# Mutating a minibinder against a YceI family protein

The target is a YceI family protein from a Saprospiraceae bacterium, possibly a single domain of it.

Target sequence: MRTFTSLLCSVLWLAVSAHGQSVTWQLDTSHVQVEGTSTIHDWTVQVPDVHGTLTMNGDQISNVELTFEVNTMVSGRGATMDDKTKKALKGDTDPQIIFKSTQITSKSSNQLIASGDLTIGGVTHKMDITCQSDGNGHFSAIVPLTFSQFEIEPPSALFGSIVCGEEMTIHLELQFTH

Starting 75-residue minibinder: MKMAFKELVRQTNEKFGGNFSIEELEEVMREHMRQHGKKDEVDIADFEFHESLAEYIHDNFPDIDKKELLDTFLF

Folding the sequences together gives this model.
């Protein structure tokens, strides 16, 4: 038989145990660019259309998802180069580059490792990304990549006389909010 | 960096040939080279020349897709 005291303790216990809440944060602003090399010059591609979410529970980050729209990427070198970029990334069939975290490891108060799956052109590669964090939703990272990690032939011109270098670097500045 | 003109002709014919002879293609490309003061080689970084060459080839061989020529020649 439940007593008045037993019911009050049950209600209080539920209220106390609910204080560890997860909050979804949304990407507010971003600055993302890709840098690479070629036979004749270095190149830069801007990635203006980025979306993302993450889960915050206290100081713990989980469930990071980022999407990068391929078909809005901008080379600054005109429509032919923009078309080459979209083609190389299979933008017609795989219009989004997707990162999904599998584990977030805190290294210090301002540094973490985001481990997860990066998918480009339908090919998934496991990544460990070292991020700087301000503890207030701002993240930055510099991510080395290669075309071969994603089974992409480096873009070329003039019958292979001009070819992109295998190595690239992604620069990310991300601001999340809630 | 330089690419030999004859190699540029050979590669262009290999990719786009079919409805003309390599000699016909070379004659067209050599006329464009001469109009631009070039002889036996091209600078691979001369993007304005490569664009105009691709357009000139399309103008003389309209069955070759202009977008494919530009995509092949330009970086």
């Amino acid at each position: 038989m439940r007593t008045f005291t037993s019911l009050l303790c049950s209600v209080l216990w539920l209220a106390v145990s609910a204080h560890g809440q997860s909050v979804t944060w949304q990407l507010d602003t971003s600055h993302v660019q890709v840098e690479g090399t070629s036979t004749i010059h270095d190149w830069t591609v801007q990635v203006p259309d980025v979306h993302g979410t993450l889960t915050m529970n206290g100081d713990q980050i989980s469930n990071v998802e980022l999407t990068f729209e391929v078909n809005t990427m901008v080379s600054g070198r005109g429509a032919t180069m923009d078309d080459k970029t979209k083609k190389a990334l299979k933008g017609d069939t795989d219009p989004q580059i997707i990162f999904k975290s599998t584990q977030i490891t805190s290294k210090s108060s301002n540094q973490l490792i985001a481990s997860g799956d990066l998918t480009i052109g339908g090919v998934t590669h496991k990544m460990d990304i070292t991020c700087q964090s301000d503890g207030n939703g701002h993240f930055s990272a510099i991510v080395p990549l290669t075309f071969s990690q994603f089974e992409i032939e480096p873009p070329s011109a003039l019958f292979g006389s001009i070819v992109c270098g295998e190595e690239m670097t992604i620069h990310l500045e991300l601001q999340f909010t809630h | 960096m330089k690419m030999a003109f004859k190699e540029l002709v050979r590669q262009t014919n290999e990719k786009f040939g079919g409805n003309f002879s390599i000699e016909e293609l070379e004659e067209v490309m050599r006329e464009h080279m001469r109009q631009h003061g070039k002889k036996d080689e091209v600078d691979i970084a001369d993007f304005e020349f490569h664009e105009s060459l691709a357009e000139y080839i399309h103008d003389n061989f309209p069955d070759i897709d202009k977008k494919e020529l530009l995509d092949t020649f330009l970086f």

All structures here are computed, and every change in binding is judged from a predicted interface, with nothing measured at the bench.

The starting design sits mostly against target loops. Binder L8, Q11 and K15, on helix 1, meet target F159. On helix 4, binder T72 makes a backbone hydrogen bond with target L158, and binder F73 touches target L158 and F159. Binder I44 and F47 lie against target I40, while the binder's terminal F75 reaches between target H41 and I162.

## Candidate 1: F73V

Binder F73, on helix 4, rests against target L158 and F159. Valine is strongly disfavored by the calculation, and the starting design remains the lead. No reliable pose emerges, possibly because a short, branched side chain cannot replace the ring against this hydrophobic pair.

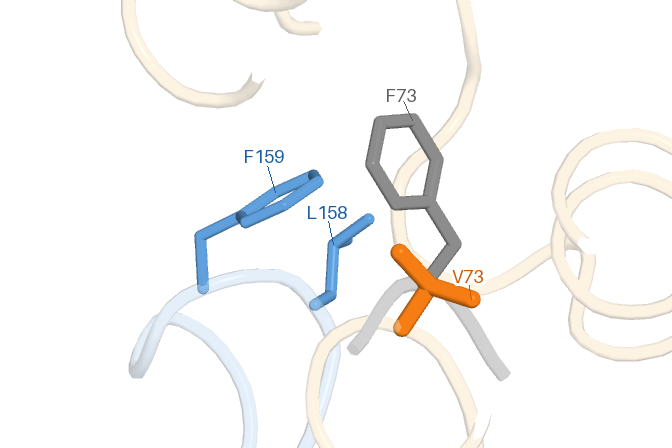
F73V near target L158 and F159, with the old side chain gray, the new one orange and target residues blue. Dashes in these pictures mark polar contacts in a single prediction; the text follows the consensus of the predictions, so the two can differ.

## Candidate 2: S21T+F47E

Binder loop residue S21 has no consistent target contact, while F47, on helix 3, touches target I40 and H41. The pair ranks better and becomes the current lead. Binder T21 stays out of contact, and E47 keeps only target I40. Binder A45 now meets target I40, and binder F75 reaches target W43. A small repacking may explain the gain, but neither mutation is tested alone.

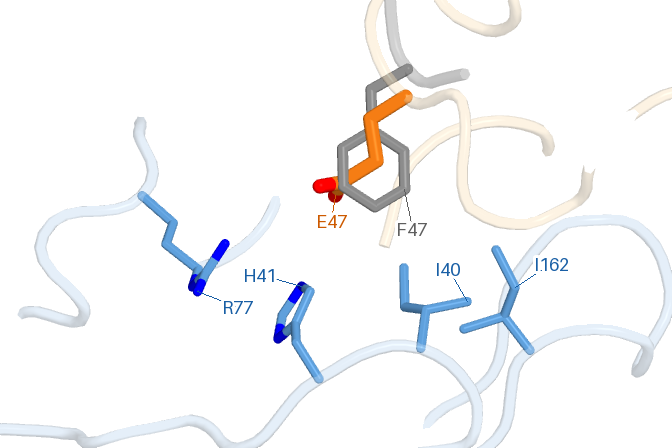
F47E with target I40, H41, R77 and I162.

## Candidate 3: I44V

Binder I44 sits in a loop against target I40, L158 and S161. The mutation is predicted to be neutral and is not kept. Valine trades target I40 for I162, so one hydrophobic contact may compensate for another.

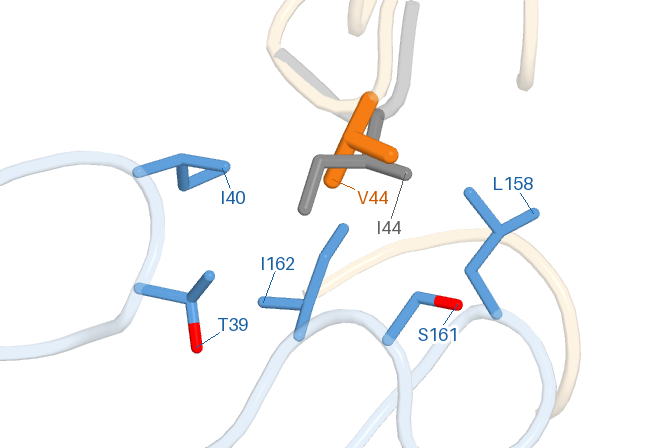
I44V among target I40, L158, S161 and I162.

## Candidate 4: E47L+F73N

Binder E47 touches target I40, and binder F73 lies against target L158 and F159. Predicted binding is far weaker, so the lead stands. The binder cannot be placed with confidence. A polar asparagine facing hydrophobic side chains is a plausible cause, given F73V, though E47L may contribute.

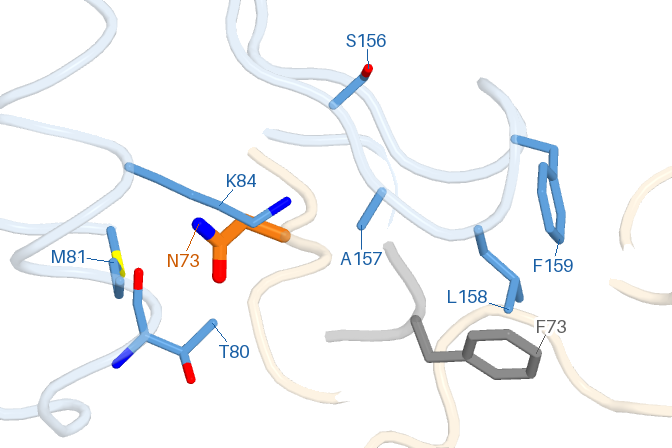
F73N overlaid on the earlier design's pose, near target K84, L158 and F159.

## Candidate 5: F75L

The binder's terminal F75 contacts target S38, I40, H41, W43, A157, I162 and C164. Leucine is predicted to stabilize the complex and is carried forward. It keeps target I162 and C164 and exchanges the rest for P155 and S156, while binder E47 gains a hydrogen bond to target H41. The smaller side chain may fit more comfortably along this loop, despite touching less of the target.

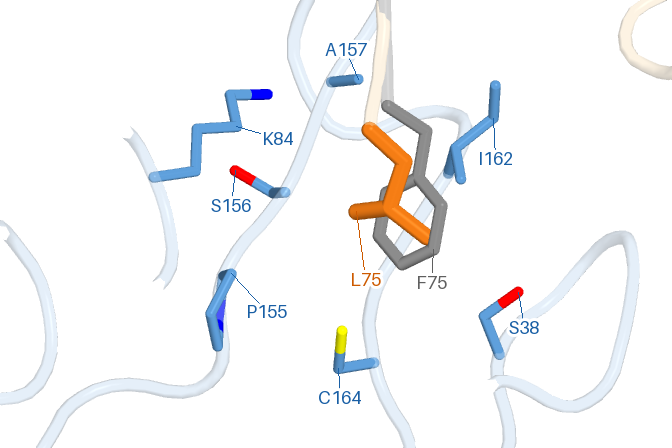
F75L with target P155, S156, I162 and C164.

## Candidate 6: M3R

In the current lead, binder M3, on strand 1, leans on target L158. Arginine ranks far worse and is dropped. The prediction yields no dependable pose, perhaps because a charge is costly beside the target's leucine.

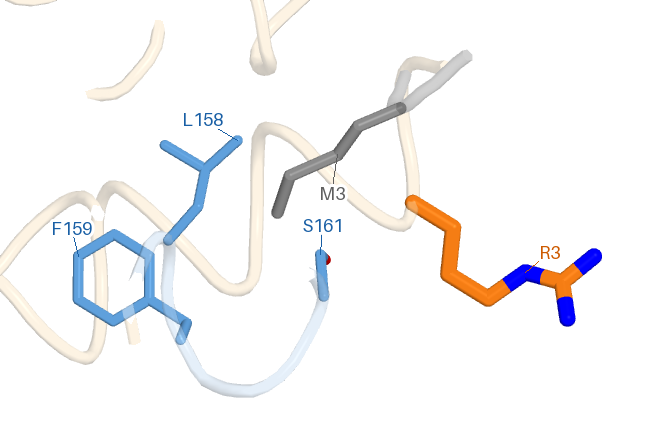
M3R overlaid on the earlier design's pose, near target L158, F159 and S161.

## Candidate 7: M3I

The same binder methionine, against target L158, becomes isoleucine. The ranking hardly moves, and M3 stays. Isoleucine only grazes target L158 and S161, which suggests that arginine's problem is its charge or length more than a lost contact.

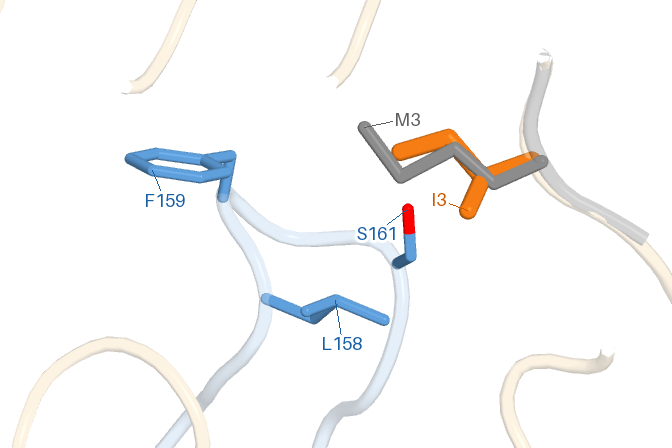
M3I beside target L158, F159 and S161.

## Candidate 8: A45F+L75I

Binder loop residue A45 touches target I40, and binder L75 meets target P155, S156, I162 and C164. The calculation disfavors the pair, leaving the lead unchanged. Binder F45 retains target I40, and binder I75 adds target I40 and A157. However, binder M3 and I44 lose target L158 and S161, respectively. Either new shape might nudge the binder out of position.

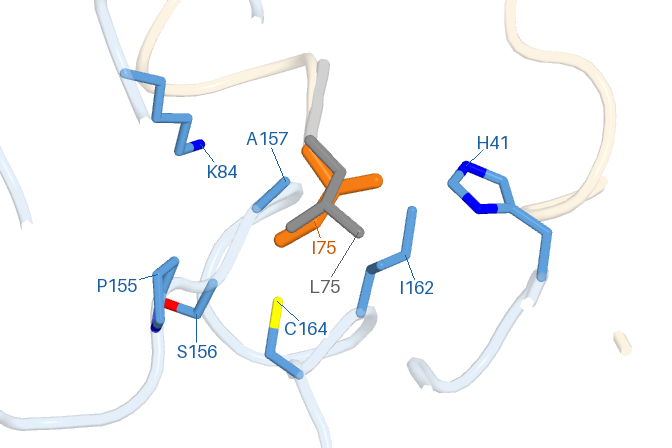
L75I with target P155, S156, A157, I162 and C164.

## Candidate 9: Q11E

Binder Q11, on helix 1, lies against target F159. Predicted binding is about the same with glutamate, and Q11 is retained. The contact persists, probably because both side chains offer the ring a similar carbon stem.

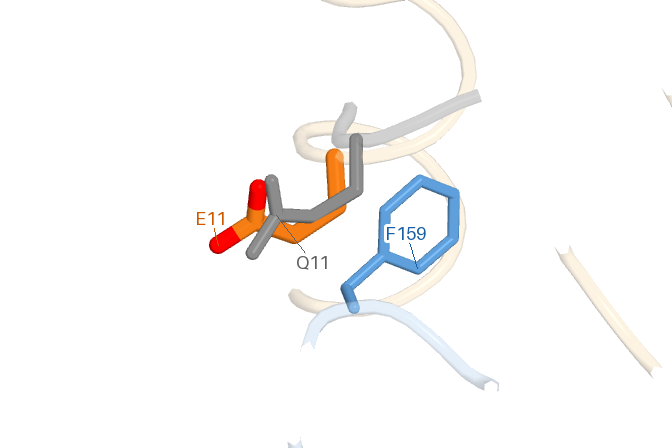
Q11E beside target F159.

## Candidate 10: H50F

Binder H50, on helix 3, touches target L158. The mutation is predicted to be beneficial and joins the current lead. Phenylalanine keeps that contact, although binder L8, E47 and F73 lose their respective interactions with target F159, H41 and L158. A nonpolar ring probably suits the target's leucine well enough to outweigh these losses.

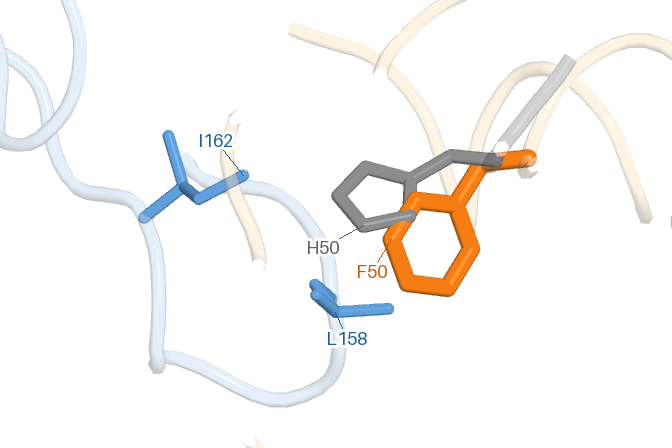
H50F with target L158 and I162.

## Candidate 11: F73I

Binder F73 now rests on target F159 alone. Isoleucine ranks worse and is not kept. It makes a backbone hydrogen bond with target L158 but loses F159. Binder E47 regains its hydrogen bond to target H41, and binder L75 trades target P155 for A157. These gains apparently cannot replace the packing between aromatic rings.

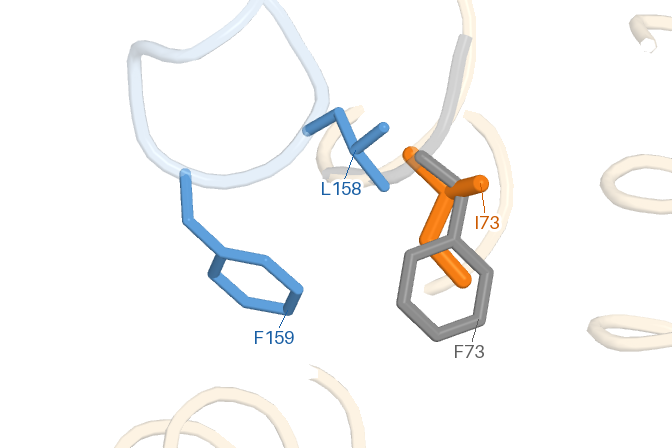
F73I near target L158 and F159.

## Candidate 12: Q11E

Binder Q11, still against target F159, becomes glutamate again, now in a lead carrying F50. The change is predicted to be neutral, so the lead holds. The contact survives, suggesting that a negative charge matters little here in either background.

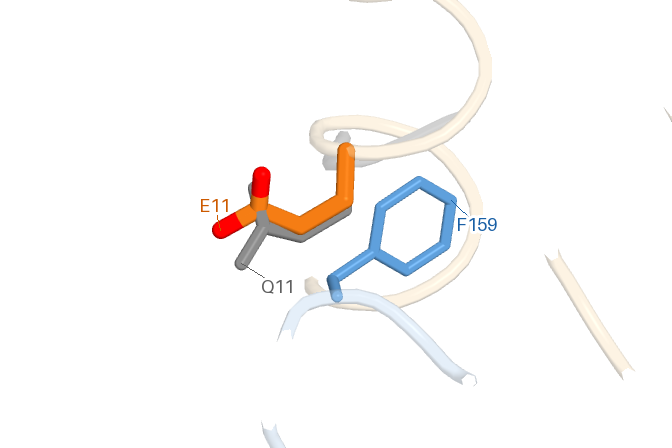
Q11E with target F159.

## Candidate 13: M1Y+L8V

The binder's N-terminal M1 has no stable contact in this lead, and L8, on helix 1, only brushes target L158 and F159. Together the mutations are predicted to be deleterious, and both are dropped. Binder Y1 reaches target T39, while binder V8 skims target F159. These contacts do not explain the loss.

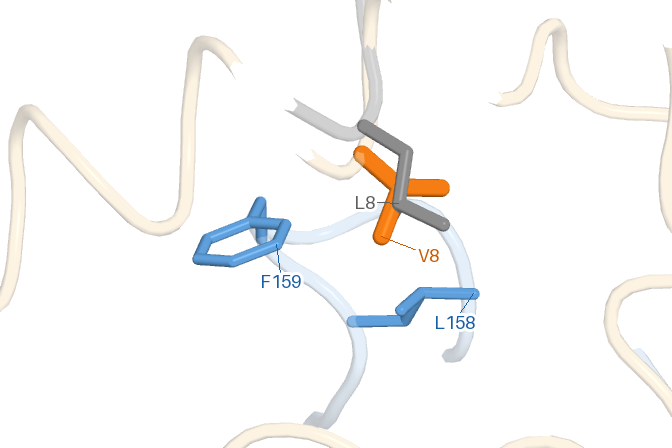
L8V near target L158 and F159.

## Candidate 14: Q11K

Binder Q11, beside target F159, becomes lysine. This candidate ranks level with the current lead and is not adopted. Lysine also touches the ring, consistent with a contact that depends on the carbon stem and tolerates either charge.

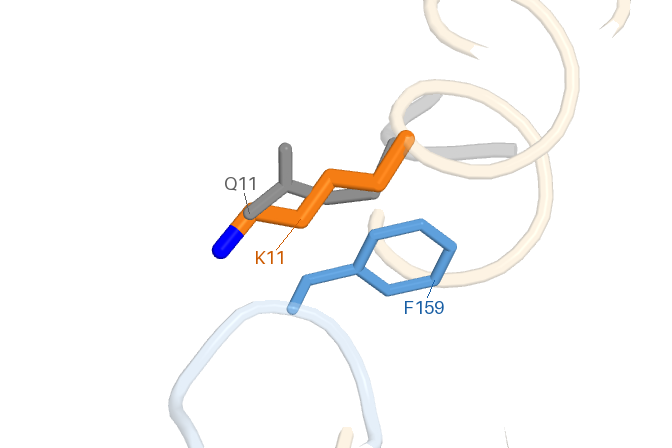
Q11K beside target F159.

## Candidate 15: D71L+L75K

Binder D71, on helix 4, hydrogen-bonds through its backbone to target K84, and binder L75 lies against target P155, S156, I162 and C164. The pair is predicted to destabilize the complex greatly and is discarded. No trustworthy pose remains. Lysine in a largely nonpolar site may be responsible, but so may removing an acid near target K84.

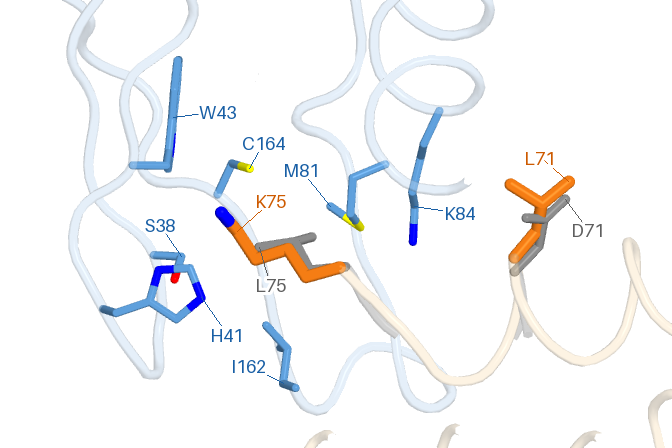
D71L+L75K with target W43, K84, I162 and C164.

## Candidate 16: K15V+L75Y

Binder K15, on helix 1, touches target F159, and binder L75 occupies the site by target P155 and I162. This candidate ranks far worse, and the lead stays. Binder V15 keeps target F159. Binder Y75 leaves target P155 and S156 for S38, H41, W43 and M81, hydrogen-bonding to W43 and retaining I162 and C164. This resembles the earlier phenylalanine's placement and may be less favorable, though valine could also weaken helix 1.

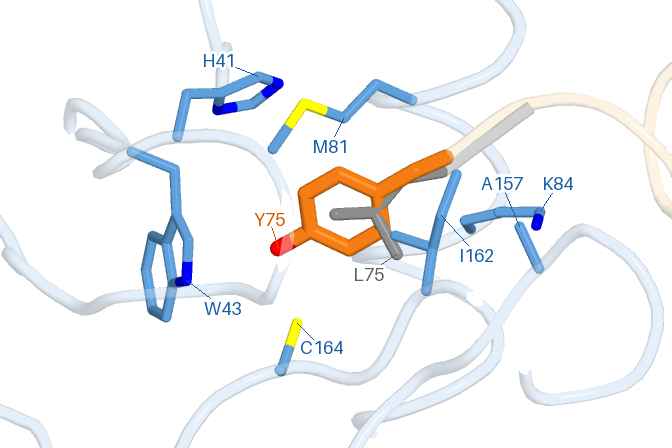
L75Y with target H41, W43, M81, I162 and C164.

## Candidate 17: F50G+L74K

Binder F50 covers target L158, and the backbone of binder loop residue L74 hydrogen-bonds to target K84. Predicted binding is much weaker, so neither mutation is kept. Binder K74 preserves the bond and adds target T80, but binder G50 loses contact. Binder M3 and E47 also disengage, while binder L8 and F73 regain target F159 and L158, respectively. Glycine probably removes useful packing and loosens helix 3, although its effect is not isolated.

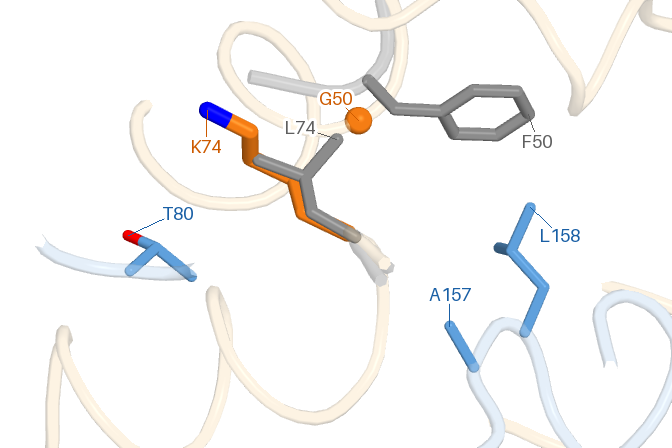
F50G+L74K with target T80, A157 and L158.

## The final design

The best design is candidate 10, carrying S21T+F47E+H50F+F75L. It ranks far better than the start, with a confidently predicted interface. Its model also shows salt bridges from binder E47 to target R77 and from binder K67 to target D83.

Final sequence: MKMAFKELVRQTNEKFGGNFTIEELEEVMREHMRQHGKKDEVDIADEEFFESLAEYIHDNFPDIDKKELLDTFLL

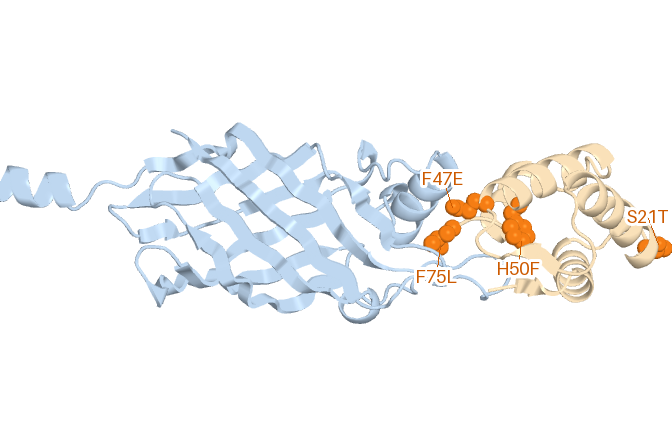
The final complex, with the target pale blue, the binder pale orange and side chains that differ from the start as orange spheres.

## What this target wants from a binder

The predictions favor hydrophobic cover for target L158 and F159, with phenylalanine at binder positions 50 and 73. At binder position 75 they favor leucine, against target P155, S156, I162 and C164. Backbone hydrogen bonds accompany this packing, from binder T72 to target L158 and from binder D71 and L74 to target K84.

Around that core, the binder tolerates methionine or isoleucine at position 3, isoleucine or valine at 44, and either charge at 11. Glutamate at 47 is favored, though only shown together with S21T.

The calculations argue against smaller side chains at binder position 73 and arginine at 3. Glycine at 50 and isoleucine, lysine or tyrosine at 75 also look unfavorable, with less certainty because each comes paired with another mutation.